Researcher: The site on Psb28, a photosystem II reaction center protein from Synechococcus, poses a mixed chemical problem. A binder has to satisfy backbone groups along a strand edge and a loop, cover hydrophobic helix side chains, and accommodate the charges around them.

The target sequence is: MASIEFSPGIQEVPTQVRVLKSKTGNRGSAIFRFEDLKSDTQNILGMRMIDEEGELTTRNIRAKFLNGEFKALEVTYDMETEAEWDRFLRFMERFSAANQMGMA

The starting minibinder, 94 residues long, is: MKKLKALIKKLKKDLSLKELFDVLEKAMSDDDEDESIDIKEISMDKNYLYVEFILTKNGKKYYGVFVLSSSSSSSSSSSSVKYKLYKYSVKLSQ

Backbone model:
């Protein structure tokens, strides 16, 4: 079972995930966009990506507003090694299966 | 567009996320001065996985998008998700 949480016990599903990996290096980034949050945005300090292997965390969180209204959180998870990339891909496979992302 | 057609054929098979990334990386690494593919971005939403690319053929650049759908294989122990090409588009950009 794989999940994403901002607040303990409140599971969130991104509306989009974008993934970028360097062709020649081990660097990569994933950018998660959340447009319909269940968690209280006032108290978000980080994002946890949780699966059977443990947790991946990031604090790179940016709130997006349009005309003074909250529209989305964008969360960036940076990776610098192939091991981090492979671990992230295992999380994403589990998360996509559990939450049916990319379903036809 | 020999490289593009070969890539499309590979994407028509059911691929895990890891296999998909491996196929895309291999397609970018082939040395062919007449045709090259550069993967610009991979994204997914609740419906599809999208692969944006630039194809360079004979000095002309084309913008393309592969749209992949997923299917789940359920068993008593686990489920797995496979991705398969659903549709694509390619347009001249320069």
């Amino acid at each position: 079972m794989a999940s994403i949480e901002f607040s303990p016990g409140i599971q969130e599903v991104p509306t989009q995930v974008r993934v970028l990996k360097s062709k020649t290096g081990n660097r990569g980034s994933a950018i998660f966009r959340f447009e319909d949050l269940k968690s209280d945005t006032q108290n978000i300090l980080g994002m946890r990506m949780i699966d059977e292997e443990g947790e991946l965390t990031t604090r790179n969180i940016r709130a997006k507003f349009l005309n003074g209204e909250f529209k989305a959180l964008e969360v960036t998870y940076d990776m610098e090694t192939e091991a981090e990339w492979d671990r992230f891909l295992r999380f994403m496979e589990r998360f996509s299966a559990a939450n049916q992302m990319g379903m036809a | 567009m020999k490289k593009l057609k070969a890539l499309i054929k590979k994407l028509k098979k059911d691929l895990s996320l890891k296999e998909l990334f491996d196929v895309l990386e291999k397609a970018m690494s082939d040395d062919d001065e007449d045709e090259s593919i550069d993967i610009k971005e991979i994204s997914m939403d609740k419906n599809y996985l999208y692969v944006e690319f630039i194809l360079t053929k004979n000095g002309k650049k084309y913008y393309g998008v592969f749209v992949l759908s997923s299917s789940s294989s359920s068993s008593s122990s686990s489920s797995s998700v496979k991705y398969k090409l659903y549709k694509y588009s390619v347009k001249l950009s320069q």

How do they meet?

Modeller: Every structure and outcome here is predicted, and none is measured. The binder's second strand pairs with the target strand at V17 and V19, its second helix lies against the target helix, and a loop hydrogen-bonds to target G102 and M103. Each round is compared with the working design, the best so far, and only improvements carry forward.

Researcher: What does Y48S do in that binder loop?

Modeller: Predicted affinity holds about level, so Y48 stays. Tyrosine only grazes target G102, while serine grazes G102 and M103, and binder K46 loses its backbone hydrogen bond to G102. The ring seems to contribute little at this stage.

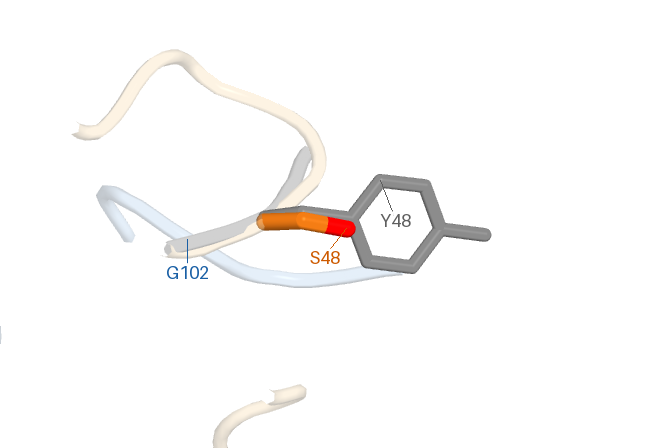
Y48S is shown near target G102, with the old side chain gray, the new one orange and the target blue. In every panel, a dashed line is a polar contact in that particular model; some don't hold up in repeat predictions, and the text doesn't count them.

Researcher: And D45P, in the same loop?

Modeller: It comes out far behind in the prediction. D45 makes a backbone hydrogen bond with target G102, and with proline the binder has no reliable placement. Proline lacks an amide hydrogen and restricts the backbone, either of which could disrupt that pairing.

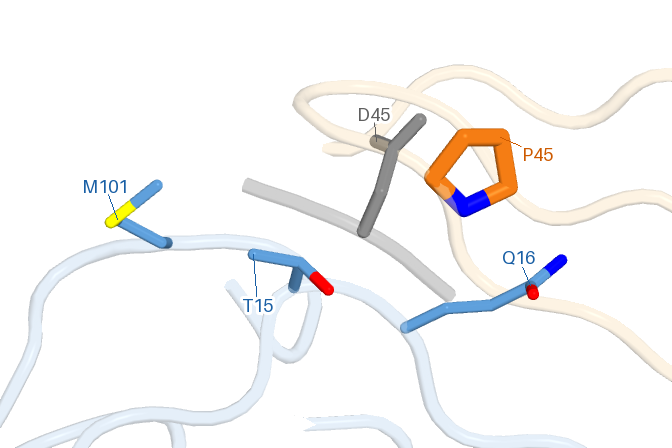
D45P is shown with target T15, Q16 and M101.

Researcher: What about L17H, in the second helix?

Modeller: Predicted affinity falls sharply. L17 rests against target M92 and E93, and its backbone hydrogen-bonds to E93. The histidine variant gives no dependable complex, perhaps because a polar ring substitutes poorly for leucine's hydrocarbon surface.

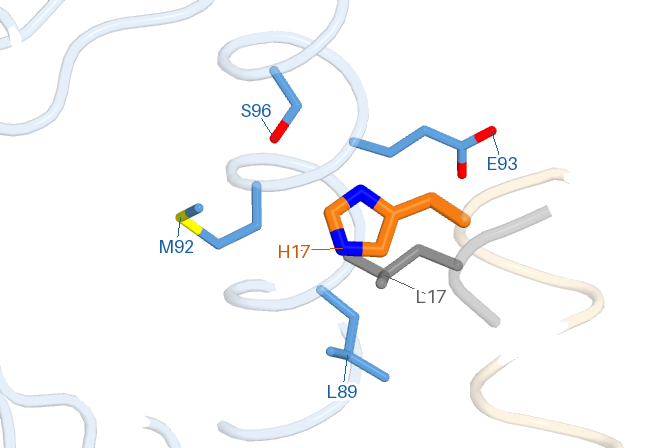
L17H appears among target L89, M92, E93 and S96.

Researcher: How does S72L fare, on the fourth strand?

Modeller: It is superior by the score and joins the working design. Serine hardly reaches target M103, whereas leucine packs against both A97 and M103. That hydrophobic contact apparently outweighs two losses: binder E41's contact with target L20, and binder S70's hydrogen bond to the M103 backbone.

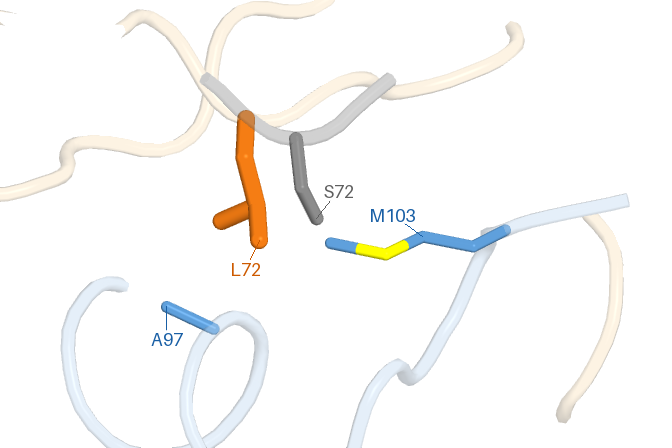
S72L is shown beside target A97 and M103.

Researcher: What happens with M44I+D45H, where the second strand enters the loop?

Modeller: The pair is far inferior by the score. Beforehand, M44 pairs its backbone with target V17 and touches M101, while D45 bonds to target G102. Afterwards, the binding arrangement is uncertain. A branched isoleucine or a bulky histidine might distort this junction, but their effects cannot be separated.

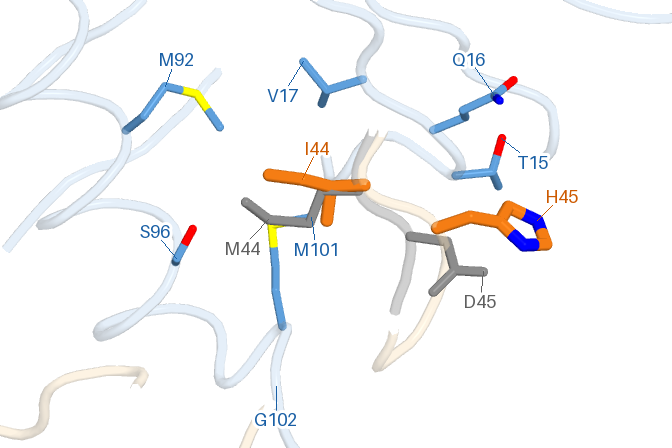
M44I+D45H is shown with target residues including V17, M101 and G102.

Researcher: Back on the second helix, what does F21L do?

Modeller: Predicted affinity falls steeply. Phenylalanine spans target V19, W85 and L89, a hydrophobic patch joining strand and helix, and with leucine no trustworthy pose emerges. Since leucine is also hydrophobic, the ring's shape or aromatic character probably matters.

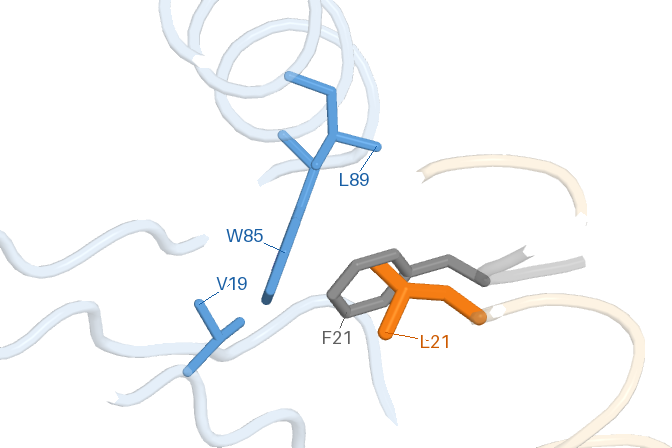
F21L is shown facing target V19, W85 and L89.

Researcher: And K46L, in the loop?

Modeller: It comes out behind in the prediction. Leucine keeps lysine's backbone hydrogen bonds to target G102 and M103 and adds packing against M101, but binder N47 loses its backbone bond to M103. The extra hydrophobic contact may come at the expense of loop geometry.

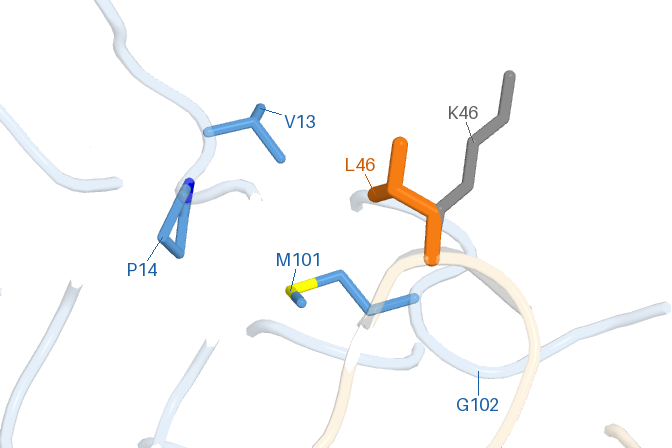
K46L appears with target V13, P14, M101 and G102.

Researcher: How does a polar replacement there, K46Q, compare with the working design?

Modeller: It is inferior by the score. Glutamine retains the backbone bond to target M103 but loses the one to G102, and binder F21 loses contact with target L89. Both replacements suggest that lysine supports the loop's bonding pattern, although it shows no salt bridge that would explain the preference.

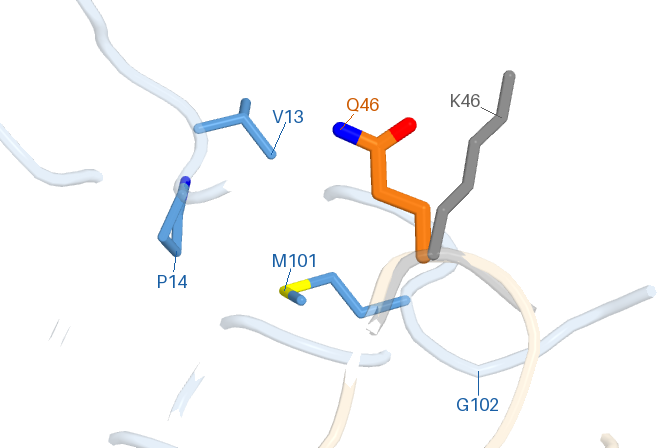
K46Q is shown near target V13, P14, M101 and G102.

Researcher: What comes of V81K, on the fifth strand?

Modeller: Predicted affinity falls a long way. Valine nestles against target S96, A97 and M103, while the lysine variant cannot be placed with confidence. A long, charged side chain is probably hard to accommodate on this largely nonpolar surface.

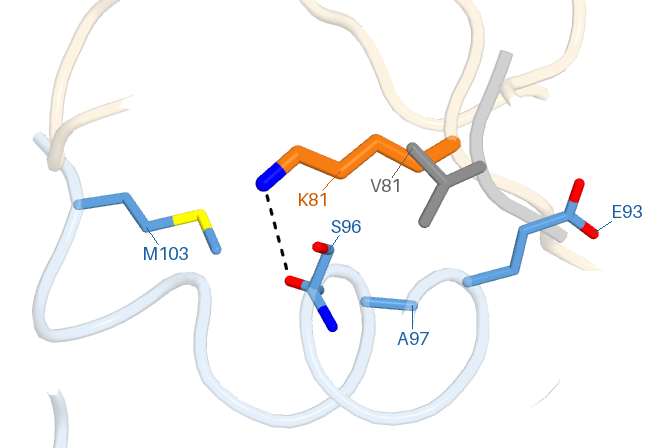
V81K is shown with target E93, S96, A97 and M103.

Researcher: Returning to binder position 21, what about F21V?

Modeller: It comes out behind in the prediction. Valine keeps contact with target L89 but loses V19 and W85, while binder E41 regains target L20. This again suggests that the ring fits best. The contacts do not explain why the smaller valine is less damaging than leucine.

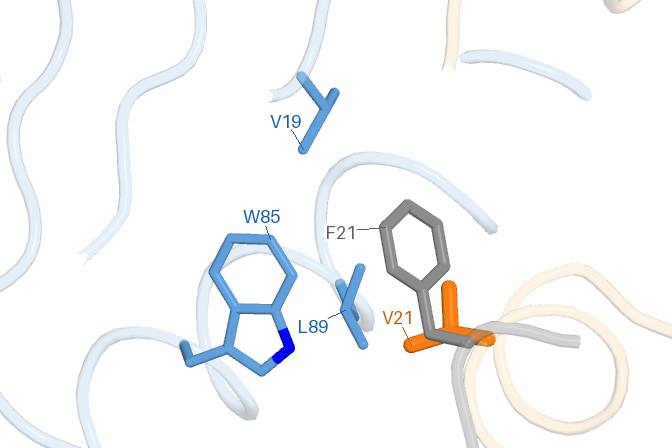
F21V appears opposite target V19, W85 and L89.

Researcher: What does M44F do on the second strand?

Modeller: Predicted affinity falls. The backbone bond to target V17 survives, but side-chain packing shifts from target M101 to V17. Binder S70 regains a hydrogen bond to the backbone of target M103, while binder N47 loses its own. A rigid ring may suit this junction less well than flexible methionine.

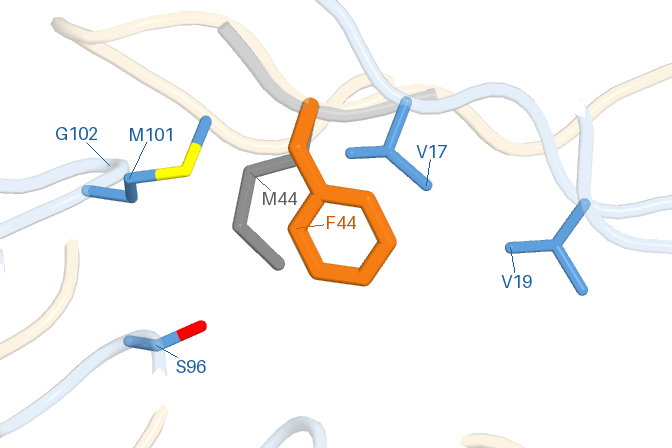
M44F is shown among target V17, V19, S96, M101 and G102.

Researcher: And N47L+S69H, in the loop and fourth strand?

Modeller: Together they are inferior by the score. N47 has backbone bonds to target M103 and A104, and S69 brushes target G102. Neither new residue keeps a consistent contact, though binder E41 picks up target L20. The lost loop bonds are a plausible cause, but neither replacement can be blamed alone.

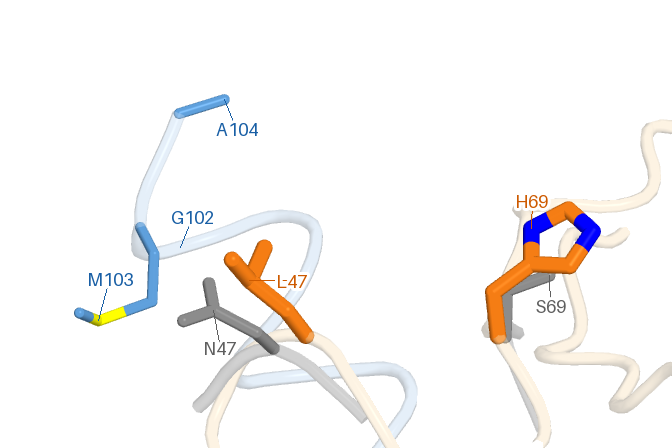
N47L+S69H is shown with target G102, M103 and A104.

Researcher: How about I42V, on the second strand?

Modeller: Predicted affinity rises, and V42 joins L72 in the working design. Both isoleucine and valine pair through their backbone with target V19, but now neighboring binder E41 also packs against target L20. Removing one carbon may let the strands settle together more comfortably.

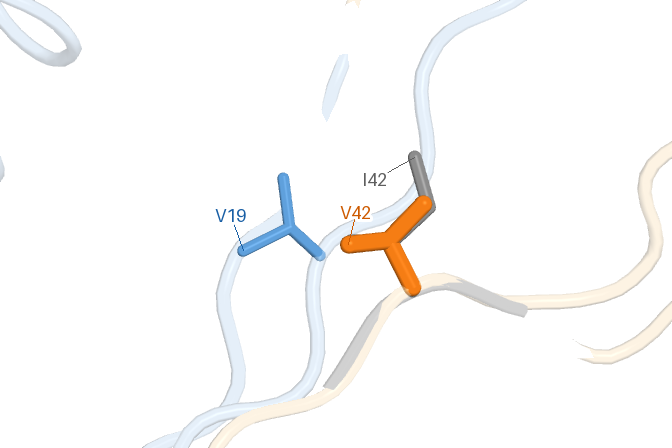
I42V is shown beside target V19.

Researcher: What is the result of F21L+S70N?

Modeller: It comes out far behind in the prediction. F21 covers target V19, W85 and L89, and S70 hydrogen-bonds to target G102, but the variant has no convincing bound arrangement. F21L alone is already very damaging, so this round says little about asparagine.

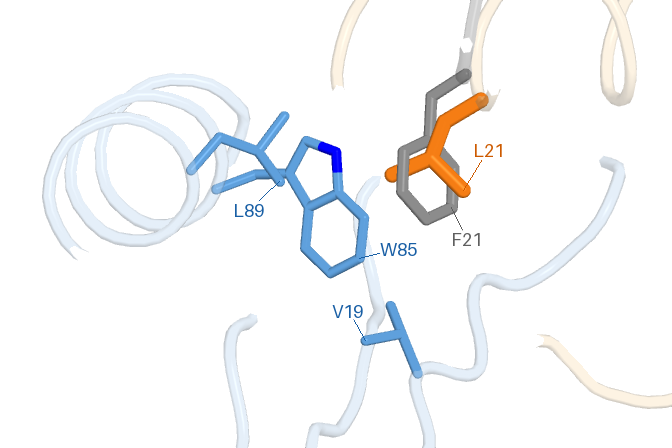
The F21L replacement is shown with target V19, W85 and L89.

Researcher: And K60V, on the fourth strand?

Modeller: It is about even by the score, so K60 remains. Neither lysine nor valine makes lasting contact with the target, which probably explains the indifference.

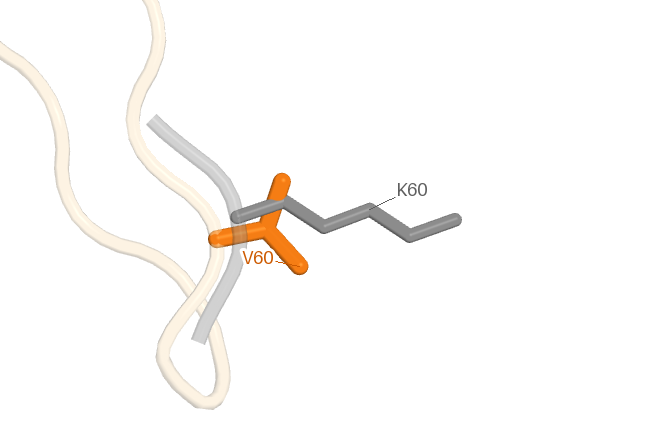
K60V is shown with no target residue close enough to draw.

Researcher: What about D31E, on the first strand?

Modeller: Predicted affinity is essentially unchanged, and D31 stays. The replacement lengthens the side chain and preserves its charge, and neither version steadily engages the target.

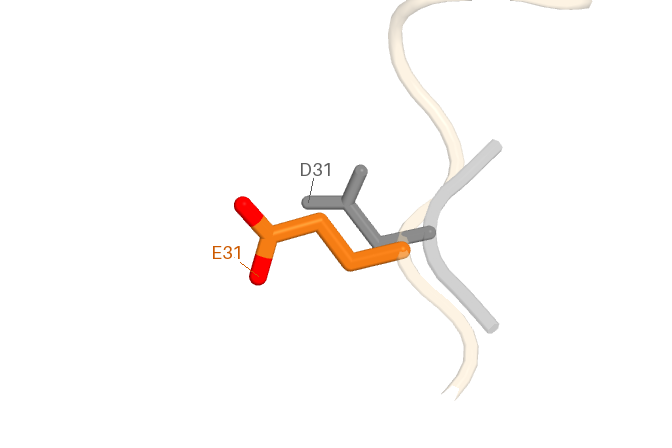
D31E is shown without any target residue in drawing range.

Researcher: How does S70A fare, on the fourth strand?

Modeller: It comes out far ahead in the prediction and enters the working design. Alanine gives up serine's side-chain hydrogen bond to target G102, keeps the backbone one, and packs against G102 and M103. Binder M44 also gains packing with target V17 and M92. Burying a hydroxyl costs its interactions with water, so a small nonpolar group may suit this spot better.

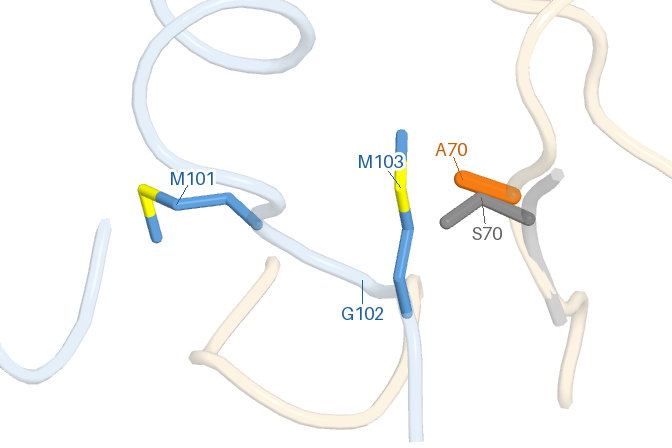
S70A appears beside target M101, G102 and M103.

Researcher: What does M28Q+E41L do, across the second helix and second strand?

Modeller: The pair is superior by the score and is kept. Glutamine lies against target K23, as methionine does. Leucine preserves glutamate's packing with target R18 and L20 but gives up the salt bridge to R18. That bridge appears dispensable here, perhaps because leucine suits the hydrocarbon parts of those residues, but neither replacement can take sole credit.

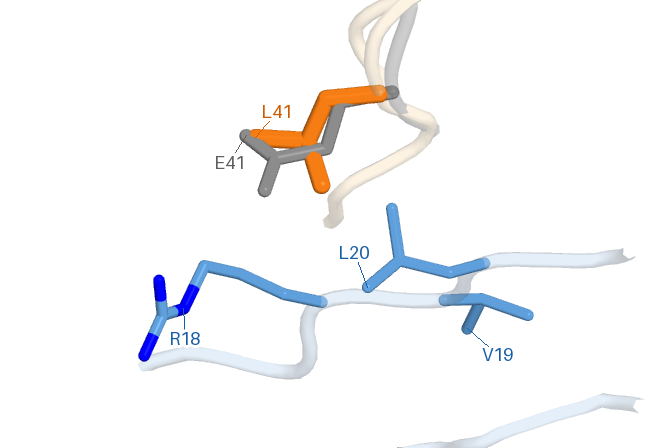
The E41L replacement is shown with target R18, V19 and L20.

Researcher: Which design is best overall?

Modeller: The one carrying M28Q+E41L+I42V+S70A+L72 from the S72L replacement. It comes out far ahead of the start in the prediction, with a confidently modelled interface.

Its sequence is: MKKLKALIKKLKKDLSLKELFDVLEKAQSDDDEDESIDIKLVSMDKNYLYVEFILTKNGKKYYGVFVLSASLSSSSSSSSVKYKLYKYSVKLSQ

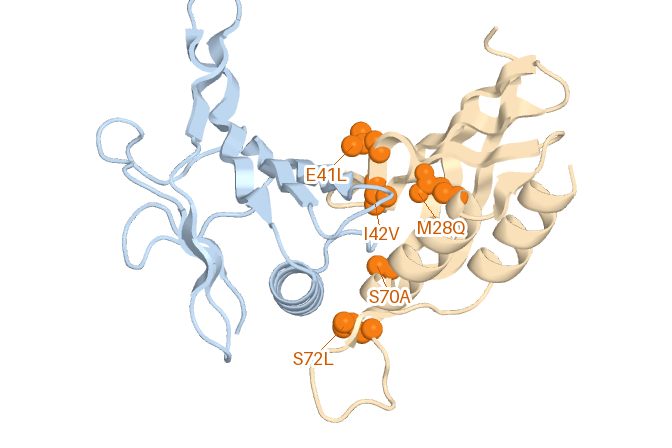
The final complex shows the target in pale blue and the binder in pale orange, with side chains that differ from the start as orange spheres.

Researcher: So what does this target want from a binder?

Modeller: The predictions favor backbone pairing supported by well-fitted hydrophobic side chains. Binder V42 and M44 pair with target V19 and V17, with compact valine and flexible methionine preferred. Binder D45, K46, N47 and A70 hold the target backbone from G102 to A104.

For packing, they favor an aromatic ring at binder position 21 over target V19, W85 and L89, and leucine at 17 against the target helix. Around target M103, they favor a small alanine at binder position 70, a larger leucine at 72 and valine at 81. Binder Q28 and L41 are favored as a pair. The modelled salt bridges join binder K18 to target E82 and D86, binder E25 to target K21, and binder D38 to target K23, though no round tests them.

The predictions argue against removing the ring at binder position 21, adding one at 44, putting histidine at 17 or lysine at 81, and making loop replacements, such as proline at 45, that risk disturbing the backbone hydrogen bonds.